The target is a Uma2 family endonuclease from Thermaceae, possibly just one domain of it: MAIRHRFSIEEFERLYQDVQNIELLEGEIYHMSPIGPKHNYRVMQLNHRLSQLFGERARVQVQGSIRLLDKSEPQPDFSLVKLPEEQYQSRLPQENDVILIIEVSDSTLAYDRDEKLPAYAEAGISEYWIVNLNEDVLEVYREPIGRNYRSRTLYRAGEPVEFMGERLEWW

The starting binder is a nanobody (VHH), numbered sequentially along its chain: QVQLQESGGGLVQAGGSLRLSCAASGSTSSIIVMGWYRQAPGKQRELVAVIQDDDGNYADSVKGRFTISRDNAKNTVYLQMDSLRPEDTAVYYCNALADLGGVQFYWGQGTQVTVSS

A model of the two together, with the target as the first chain:
């Protein structure tokens, strides 16, 4: 019969490793909506730009899983992770490997703010971005403290964001 | 809510076949994926096969011998088990994940499969 169940990462991987479009946040499984052309285009565009600017200093993981605090296994649209990348052949990136997480949001904005943000902050992810496709706004969260971030900065389209000494056109 | 009812288990000799059925009822349009899992005494429950949109995926130990299929009109998933071996002896559980405003999972009560040598 149905009950609400909290999964460990090991349990999640054992039972659901081949299931598409799900992720684990703090013991709960979430269903990820299929992405549309607008979302996919922005992901391709950002992947190109991030790789051009940061490819010698980090590795861009696109829509791949990361493992946080032994209780979450999300699939962010982007995870910039520390080099050398060969270490990720045998394990998922973990909180100490992650430099930046980016979510590209359309109808999922509440999820990215209300469910993912607290999980990322508690894991100590130093910088988290939400690219809001519906409002053409970039939300930049910095300085995690508990389940929140001390800093929230909004950028409008046409306003580059500074990251790791580079000016990024995120729009 | 989703309810799952397994059937088709039993005793069969090695090399034989069984077909398990799992009928889903309730909020069945919300089901994302269904599957079969098994648990032998003293062991952890393990994946046997899952089906998502008509695509079946299988544990290595059963590939080529087991086939998962779905009758969407009846909200029923089948596991055809051929070339059965004694090590396939276990309680087989049906599982469903459903998106009802949050992901919920449902397990059936299980059906015993015993393969004699």
């Amino acid at each position: 019969m149905a009950i609400r169940h909290r999964f460990s990462i090991e349990e999640f991987e054992r039972l659901y490793q081949d299931v598409q479009n799900i992720e684990l946040l703090e013991g709960e499984i979430y269903h990820m909506s299929p992405i549309g052309p607008k979302h996919n285009y922005r992901v391709m565009q950002l992947n190109h730009r991030l790789s051009q600017l940061f490819g010698e200093r980090a590795r861009v993981q696109v829509q791949g899983s990361i493992r946080l605090l032994d209780k979450s296994e999300p699939q962010p649209d982007f995870s910039l992770v520390k080099l050398p990348e060969e270490q990720y052949q045998s394990r998922l990136p973990q909180e100490n490997d992650v430099i930046l997480i980016i979510e590209v949001s359309d109808s999922t904005l509440a999820y990215d703010r209300d469910e993912k943000l607290p999980a990322y902050a508690e894991a100590g992810i130093s910088e988290y971005w939400i690219v809001n496709l519906n409002e053409d706004v970039l939300e930049v969260y910095r300085e995690p403290i508990g389940r929140n971030y001390r800093s929230r900065t909004l950028y409008r389209a046409g306003e580059p964001v500074e990251f790791m000494g580079e000016r990024l056109e995120w729009w | 809510q989703v309810q799952l009812q397994e059937s088709g288990g039993g005793l069969v000799q090695a090399g034989g076949s069984l077909r398990l059925s799992c009928a889903a009822s309730g909020s069945t349009s919300s089901i994302i994926v269904m599957g079969w899992y098994r648990q032998a005494p003293g062991k952890q429950r393990e994946l046997v096969a899952v089906i998502q949109d008509d695509d079946g995926n299988y544990a290595d130990s059963v590939k080529g011998r087991f086939t998962i299929s779905r009758d969407n009109a009846k909200n029923t998933v089948y596991l055809q088990m051929d070339s059965l071996r004694p090590e396939d002896t276990a309680v087989y559980y049906c599982n469903a994940l459903a998106d009802l405003g949050g992901v919920q999972f449902y397990w059936g009560q299980g059906t015993q499969v015993t393969v004699s040598s």

All structures and effects described here come from a structure prediction model, and real binding may differ.

The first candidate carries D99F, in CDR3, where the aspartate lies against the target's H31 and hydrogen-bonds to it. Predicted binding worsens, and the starting design remains the reference. The model cannot place this candidate with confidence, so there are no new contacts to read. A large, nonpolar ring may simply be a poor fit beside the histidine.

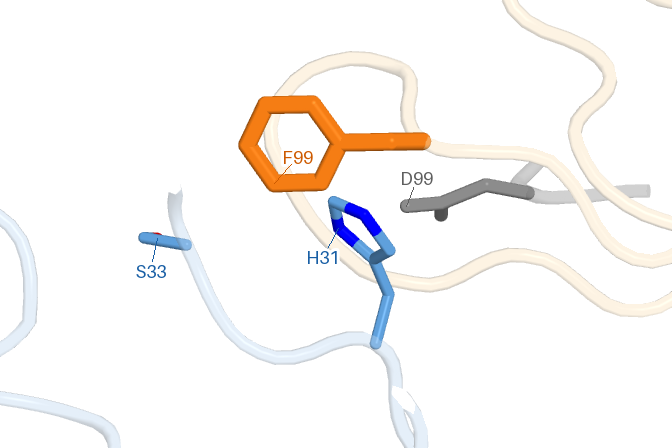
D99F near the target's H31 and S33, with the old side chain in gray, the new one in orange and target residues in blue. Only one of the repeated predictions is pictured each time, with dashes for its possible hydrogen bonds; some don't hold up in repeat predictions, and the text doesn't count them.

V33A shortens a CDR1 side chain that rests on the target's V19. The substitution improves predicted binding and gives a new reference. Alanine still reaches V19, and the binder's Q52 now touches it too. Removing two methyl groups probably lets the neighboring loops settle more closely around this valine.

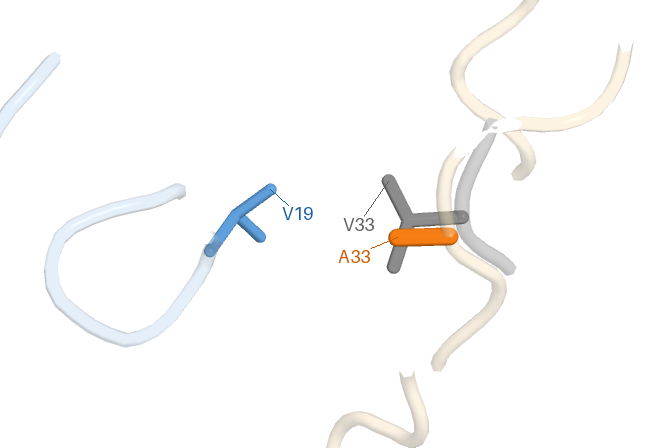
V33A beside the target's V19.

The binder is next altered by L97Y, at a CDR3 leucine in contact with the target's Y16 and V19. Its modelled grip is thereby greatly loosened. No reliable pose emerges, and my guess is that the long, rigid tyrosine needs more room than this hydrophobic patch offers.

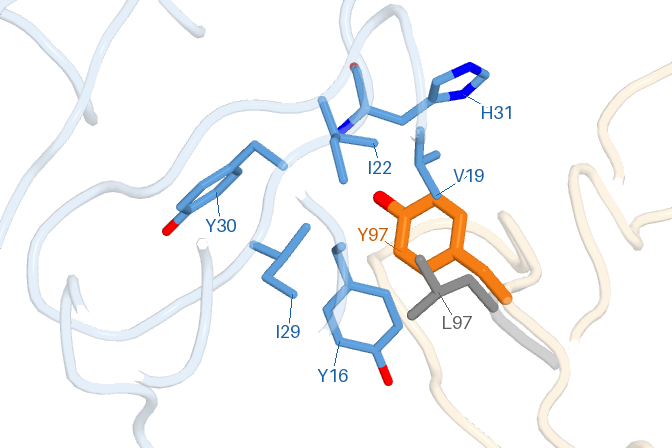
L97Y, laid onto the earlier design's pose, among the target's Y16, V19, I22 and I29.

In CDR2, V50Q replaces a valine that only grazes the target's D18 and V19. The binder bearing it outperforms the reference in the prediction and takes its place. Glutamine makes proper contact with V19, while framework residue Q44 picks up the target's R14. The longer side chain seems to span a gap that valine leaves open.

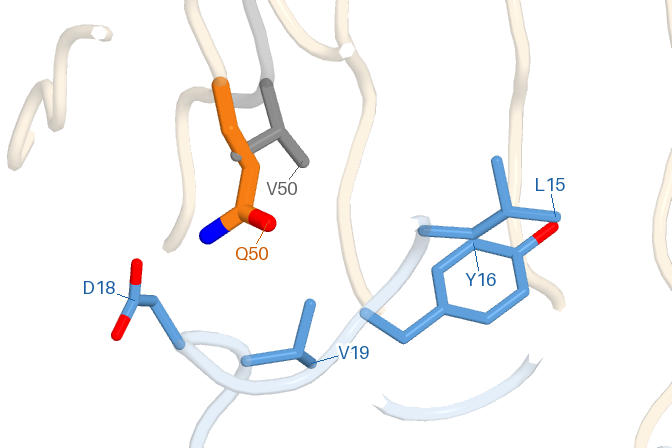
V50Q with the target's L15, Y16, D18 and V19.

With V33A and V50Q in place, the next candidate adds N95D. This CDR3 asparagine both leans on the target's Y16 and hydrogen-bonds to it. Computed binding worsens. Aspartate keeps the hydrogen bond but loses the packing, and elsewhere the binder's Q50 gains a bond to the target's L15 backbone while Q44 leaves R14. The two side chains are nearly the same shape, so the likely cost is a charge that is hard to bury.

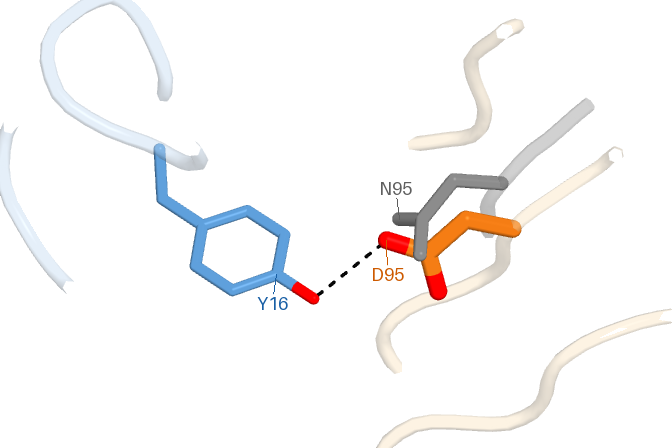
N95D beside the target's Y16.

V103N changes a CDR3 valine that lies along the target's strand at I29, Y30 and H31. It sharply weakens predicted binding. Asparagine touches I29 and hydrogen-bonds to its backbone through both main chain and side chain, but gives up Y30 and H31. The binder's D99 also loses its bond to H31, although L97 reaches I29 and Q50 bonds to the L15 backbone. The added hydrogen bonds apparently cannot replace valine's nonpolar cover of the strand.

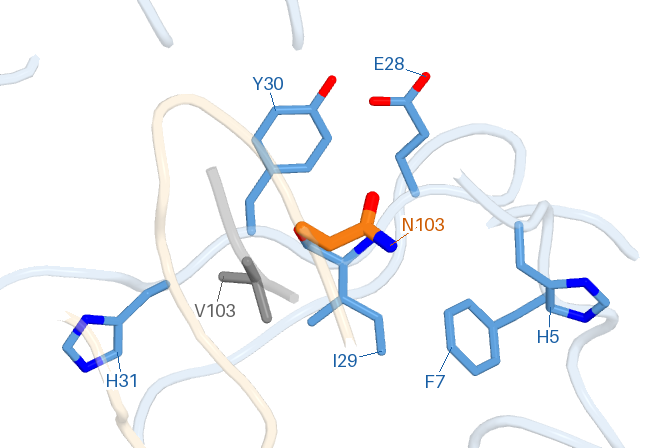
V103N with target residues including I29, Y30 and H31.

Back in CDR1, the binder is altered by I32S, where isoleucine sits against the target's H31. The expected hold on the target becomes much weaker, and the model finds no convincing arrangement for the pair. Serine offers little surface to a histidine ring, and the isoleucine may also help shape its own loop.

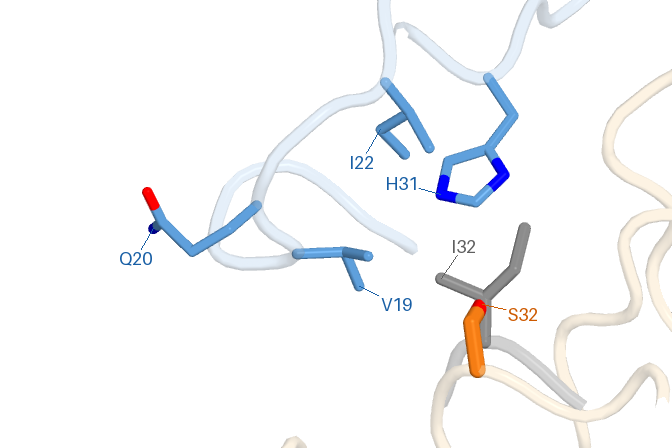
I32S, laid onto the earlier design's pose, near the target's V19, Q20, I22 and H31.

Q52Y replaces a CDR2 glutamine that touches the target's V19 and Q20 and hydrogen-bonds to the Q20 backbone. This candidate is predicted to fall far short of the reference. Tyrosine keeps all of those interactions and adds a hydrogen bond to the target's N21, while the binder's Q50 gains the L15 backbone bond and Q44 loses R14. The contacts do not explain so large a drop.

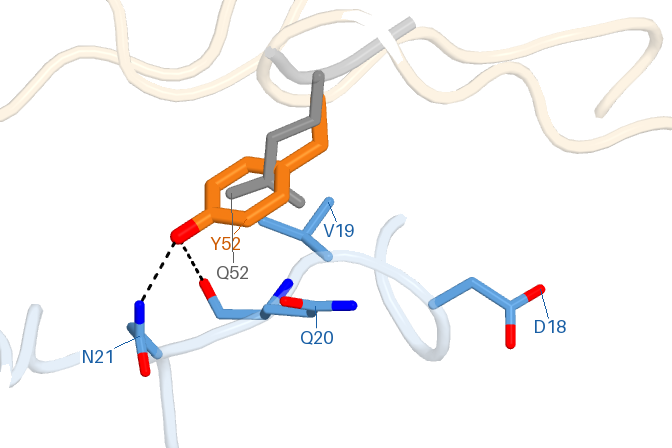
Q52Y alongside the target's D18, V19, Q20 and N21.

V103G removes the side chain that covers the target's I29, Y30 and H31. Binding with it worsens in the model. Glycine is left with a main-chain hydrogen bond to I29, and the binder's D99 lets go of H31. New contacts from the binder's I32, Q50 and Q104, to the target's I22, L15 and R4 respectively, do not make up the difference. Lost packing is again the likely cause, though glycine does less harm than asparagine, perhaps because it puts no polar side chain against the strand.

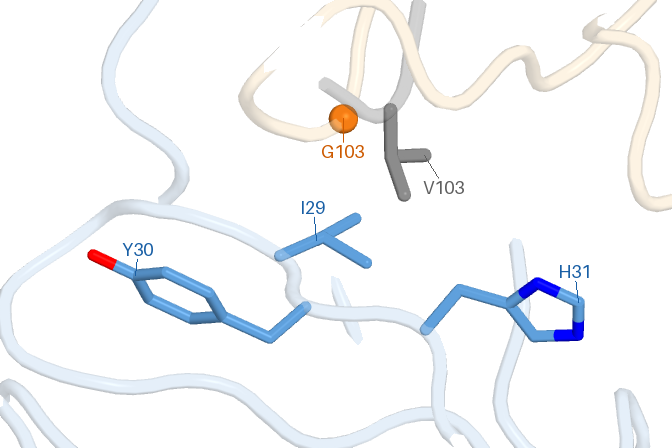
V103G next to the target's I29, Y30 and H31.

N95R puts arginine in place of the asparagine that touches and hydrogen-bonds to the target's Y16. The substitution greatly weakens predicted binding, and the pose is too uncertain to interpret. Since both charges fare badly here, I infer that the site prefers a neutral residue, with arginine's bulk adding to the penalty.

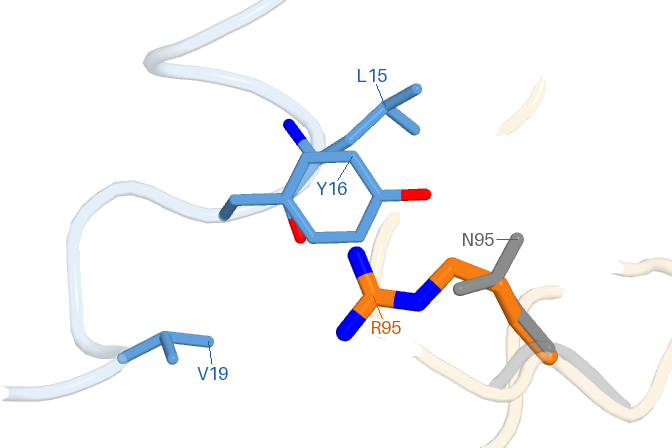
N95R, laid onto the earlier design's pose, near the target's L15, Y16 and V19.

The binder is then altered by V103S, again at the valine spanning the target's I29 to H31. Its computed grip is loosened considerably. Serine behaves much like asparagine, touching I29 and bonding to its backbone while abandoning Y30 and H31, with the same gains at the binder's Q50 and L97. This time D99 keeps its hydrogen bond, which points to position 103 itself as the source of the trouble.

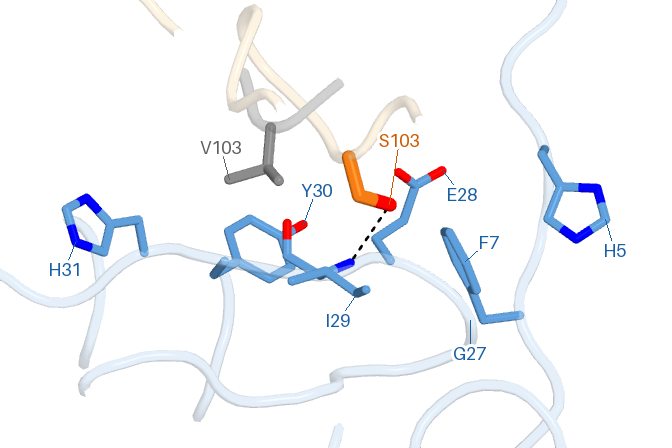
V103S with target residues including I29, Y30 and H31.

L97F enlarges the CDR3 leucine, which in the current reference contacts the target's Y16 and I22. The binder bearing it underperforms the reference by a wide predicted margin. Phenylalanine keeps both partners and adds I29, while the binder's F105 shifts away from the target's H5 toward Y16 and I29. That rearrangement suggests crowding, and it implies that the earlier difficulty with tyrosine goes beyond the hydroxyl.

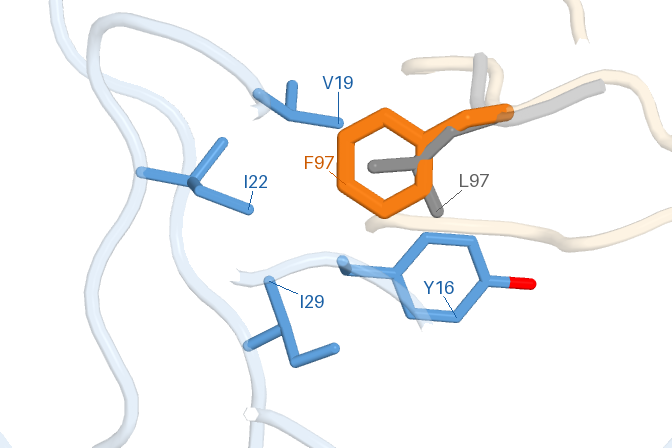
L97F among the target's Y16, V19, I22 and I29.

V103T keeps the branched shape of the valine on the target's I29, Y30 and H31, exchanging one methyl for a hydroxyl. Predicted binding worsens, though less than with serine or asparagine. Threonine touches I29 and hydrogen-bonds to its backbone, but it too loses Y30 and H31. Its remaining methyl may soften the loss, yet even this close mimic suggests that the position needs a nonpolar side chain.

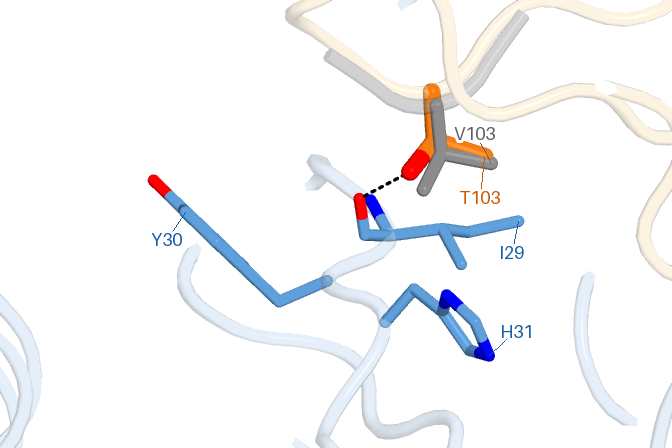
V103T against the target's I29, Y30 and H31.

A33I places a larger, branched residue where the CDR1 alanine meets the target's V19. It weakens modelled binding severely, leaving no trustworthy pose. With alanine ahead of valine, and isoleucine far behind alanine, the simplest reading is that there is very little space here.

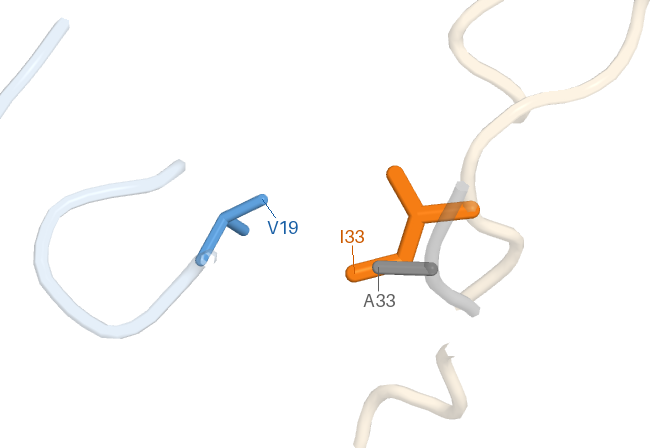
A33I next to the target's V19.

The binder is altered by F105G, which removes a CDR3 ring lying against the target's H5 and F7. Its predicted grip is thereby tightened, and this candidate becomes the reference. Glycine merely brushes F7 and Y16, but the neighboring Q104 now rests on the target's R4 and hydrogen-bonds to the H5 backbone. Meanwhile the binder's D99 and V103 both lose contact with H31. Losing the ring, or gaining glycine's flexibility, probably lets CDR3 lie better along the target's N-terminal segment. The D99 hydrogen bond is evidently dispensable in this setting, so its loss may not be what hurt D99F.

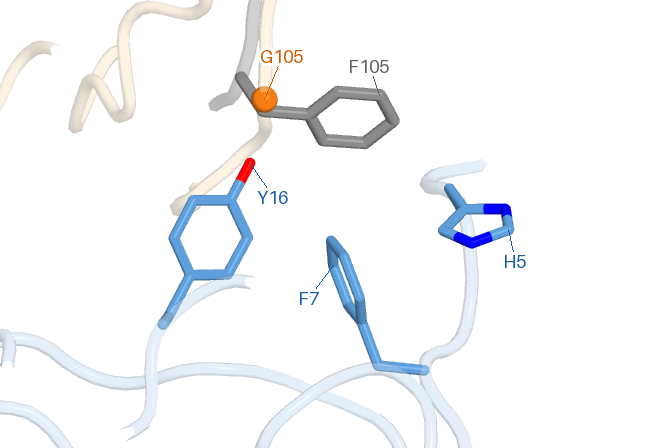
F105G with the target's H5, F7 and Y16.

L97F is now tried on the background containing G105, where the leucine still contacts the target's Y16 and I22. The candidate is predicted to do far worse than the reference. Phenylalanine touches Y16, V19, I22 and I29, but the binder's Q50 loses V19. A clash with F105 therefore cannot be the whole explanation for the earlier result, and an aromatic ring seems ill suited to the site itself.

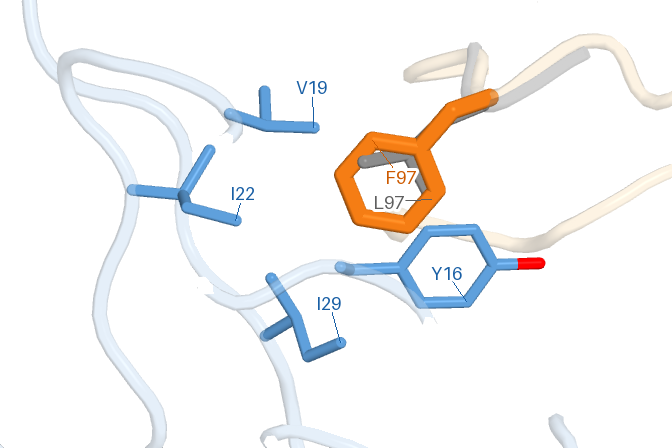
L97F in the G105 background, with the target's Y16, V19, I22 and I29.

The best design overall carries V33A, V50Q and F105G. It is predicted to bind far better than the starting nanobody, and its interface is modelled with confidence.

Its sequence is: QVQLQESGGGLVQAGGSLRLSCAASGSTSSIIAMGWYRQAPGKQRELVAQIQDDDGNYADSVKGRFTISRDNAKNTVYLQMDSLRPEDTAVYYCNALADLGGVQGYWGQGTQVTVSS

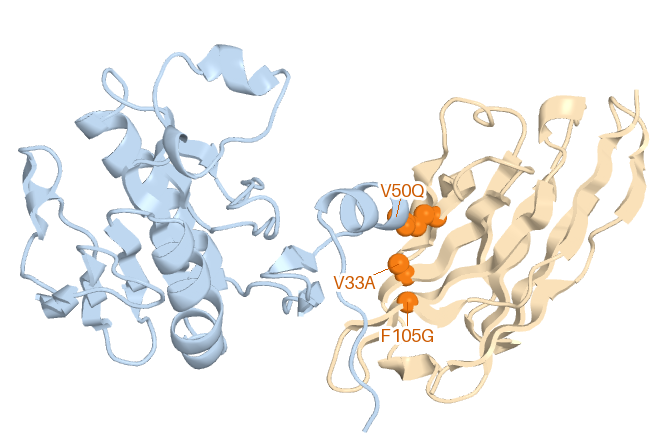
The whole final complex, with the target in pale blue, the binder in pale orange and the side chains that differ from the start as orange spheres.

What the predictions favor is a close fit around the target's R14 to Q20 stretch and its I29 to H31 strand. The framework takes the helical end, with Y37 and W107 against the target's L15, and Q44 and R45 at R14. Around the target's V19, the preference is for a small residue at binder position 33 and glutamines at 50 and 52, which combine packing with hydrogen bonds to the target's backbone. The target's Y16 is best served by a neutral asparagine at 95 and a leucine at 97, the latter also reaching I22. The strand calls for aliphatic side chains, I32 on H31 and V103 on I29 and Y30, while glycine at 105 appears to free Q104 to engage the target's R4 and H5.

The predictions argue against extra bulk at 33, the aromatic rings tried at 52, 97 and 99, charge at 95, serine at 32, and polar residues or glycine at 103. Several of those substitutions add hydrogen bonds or contacts and still fare worse in the model, so a side chain of the right size and polarity appears to matter more than one that touches more of the target.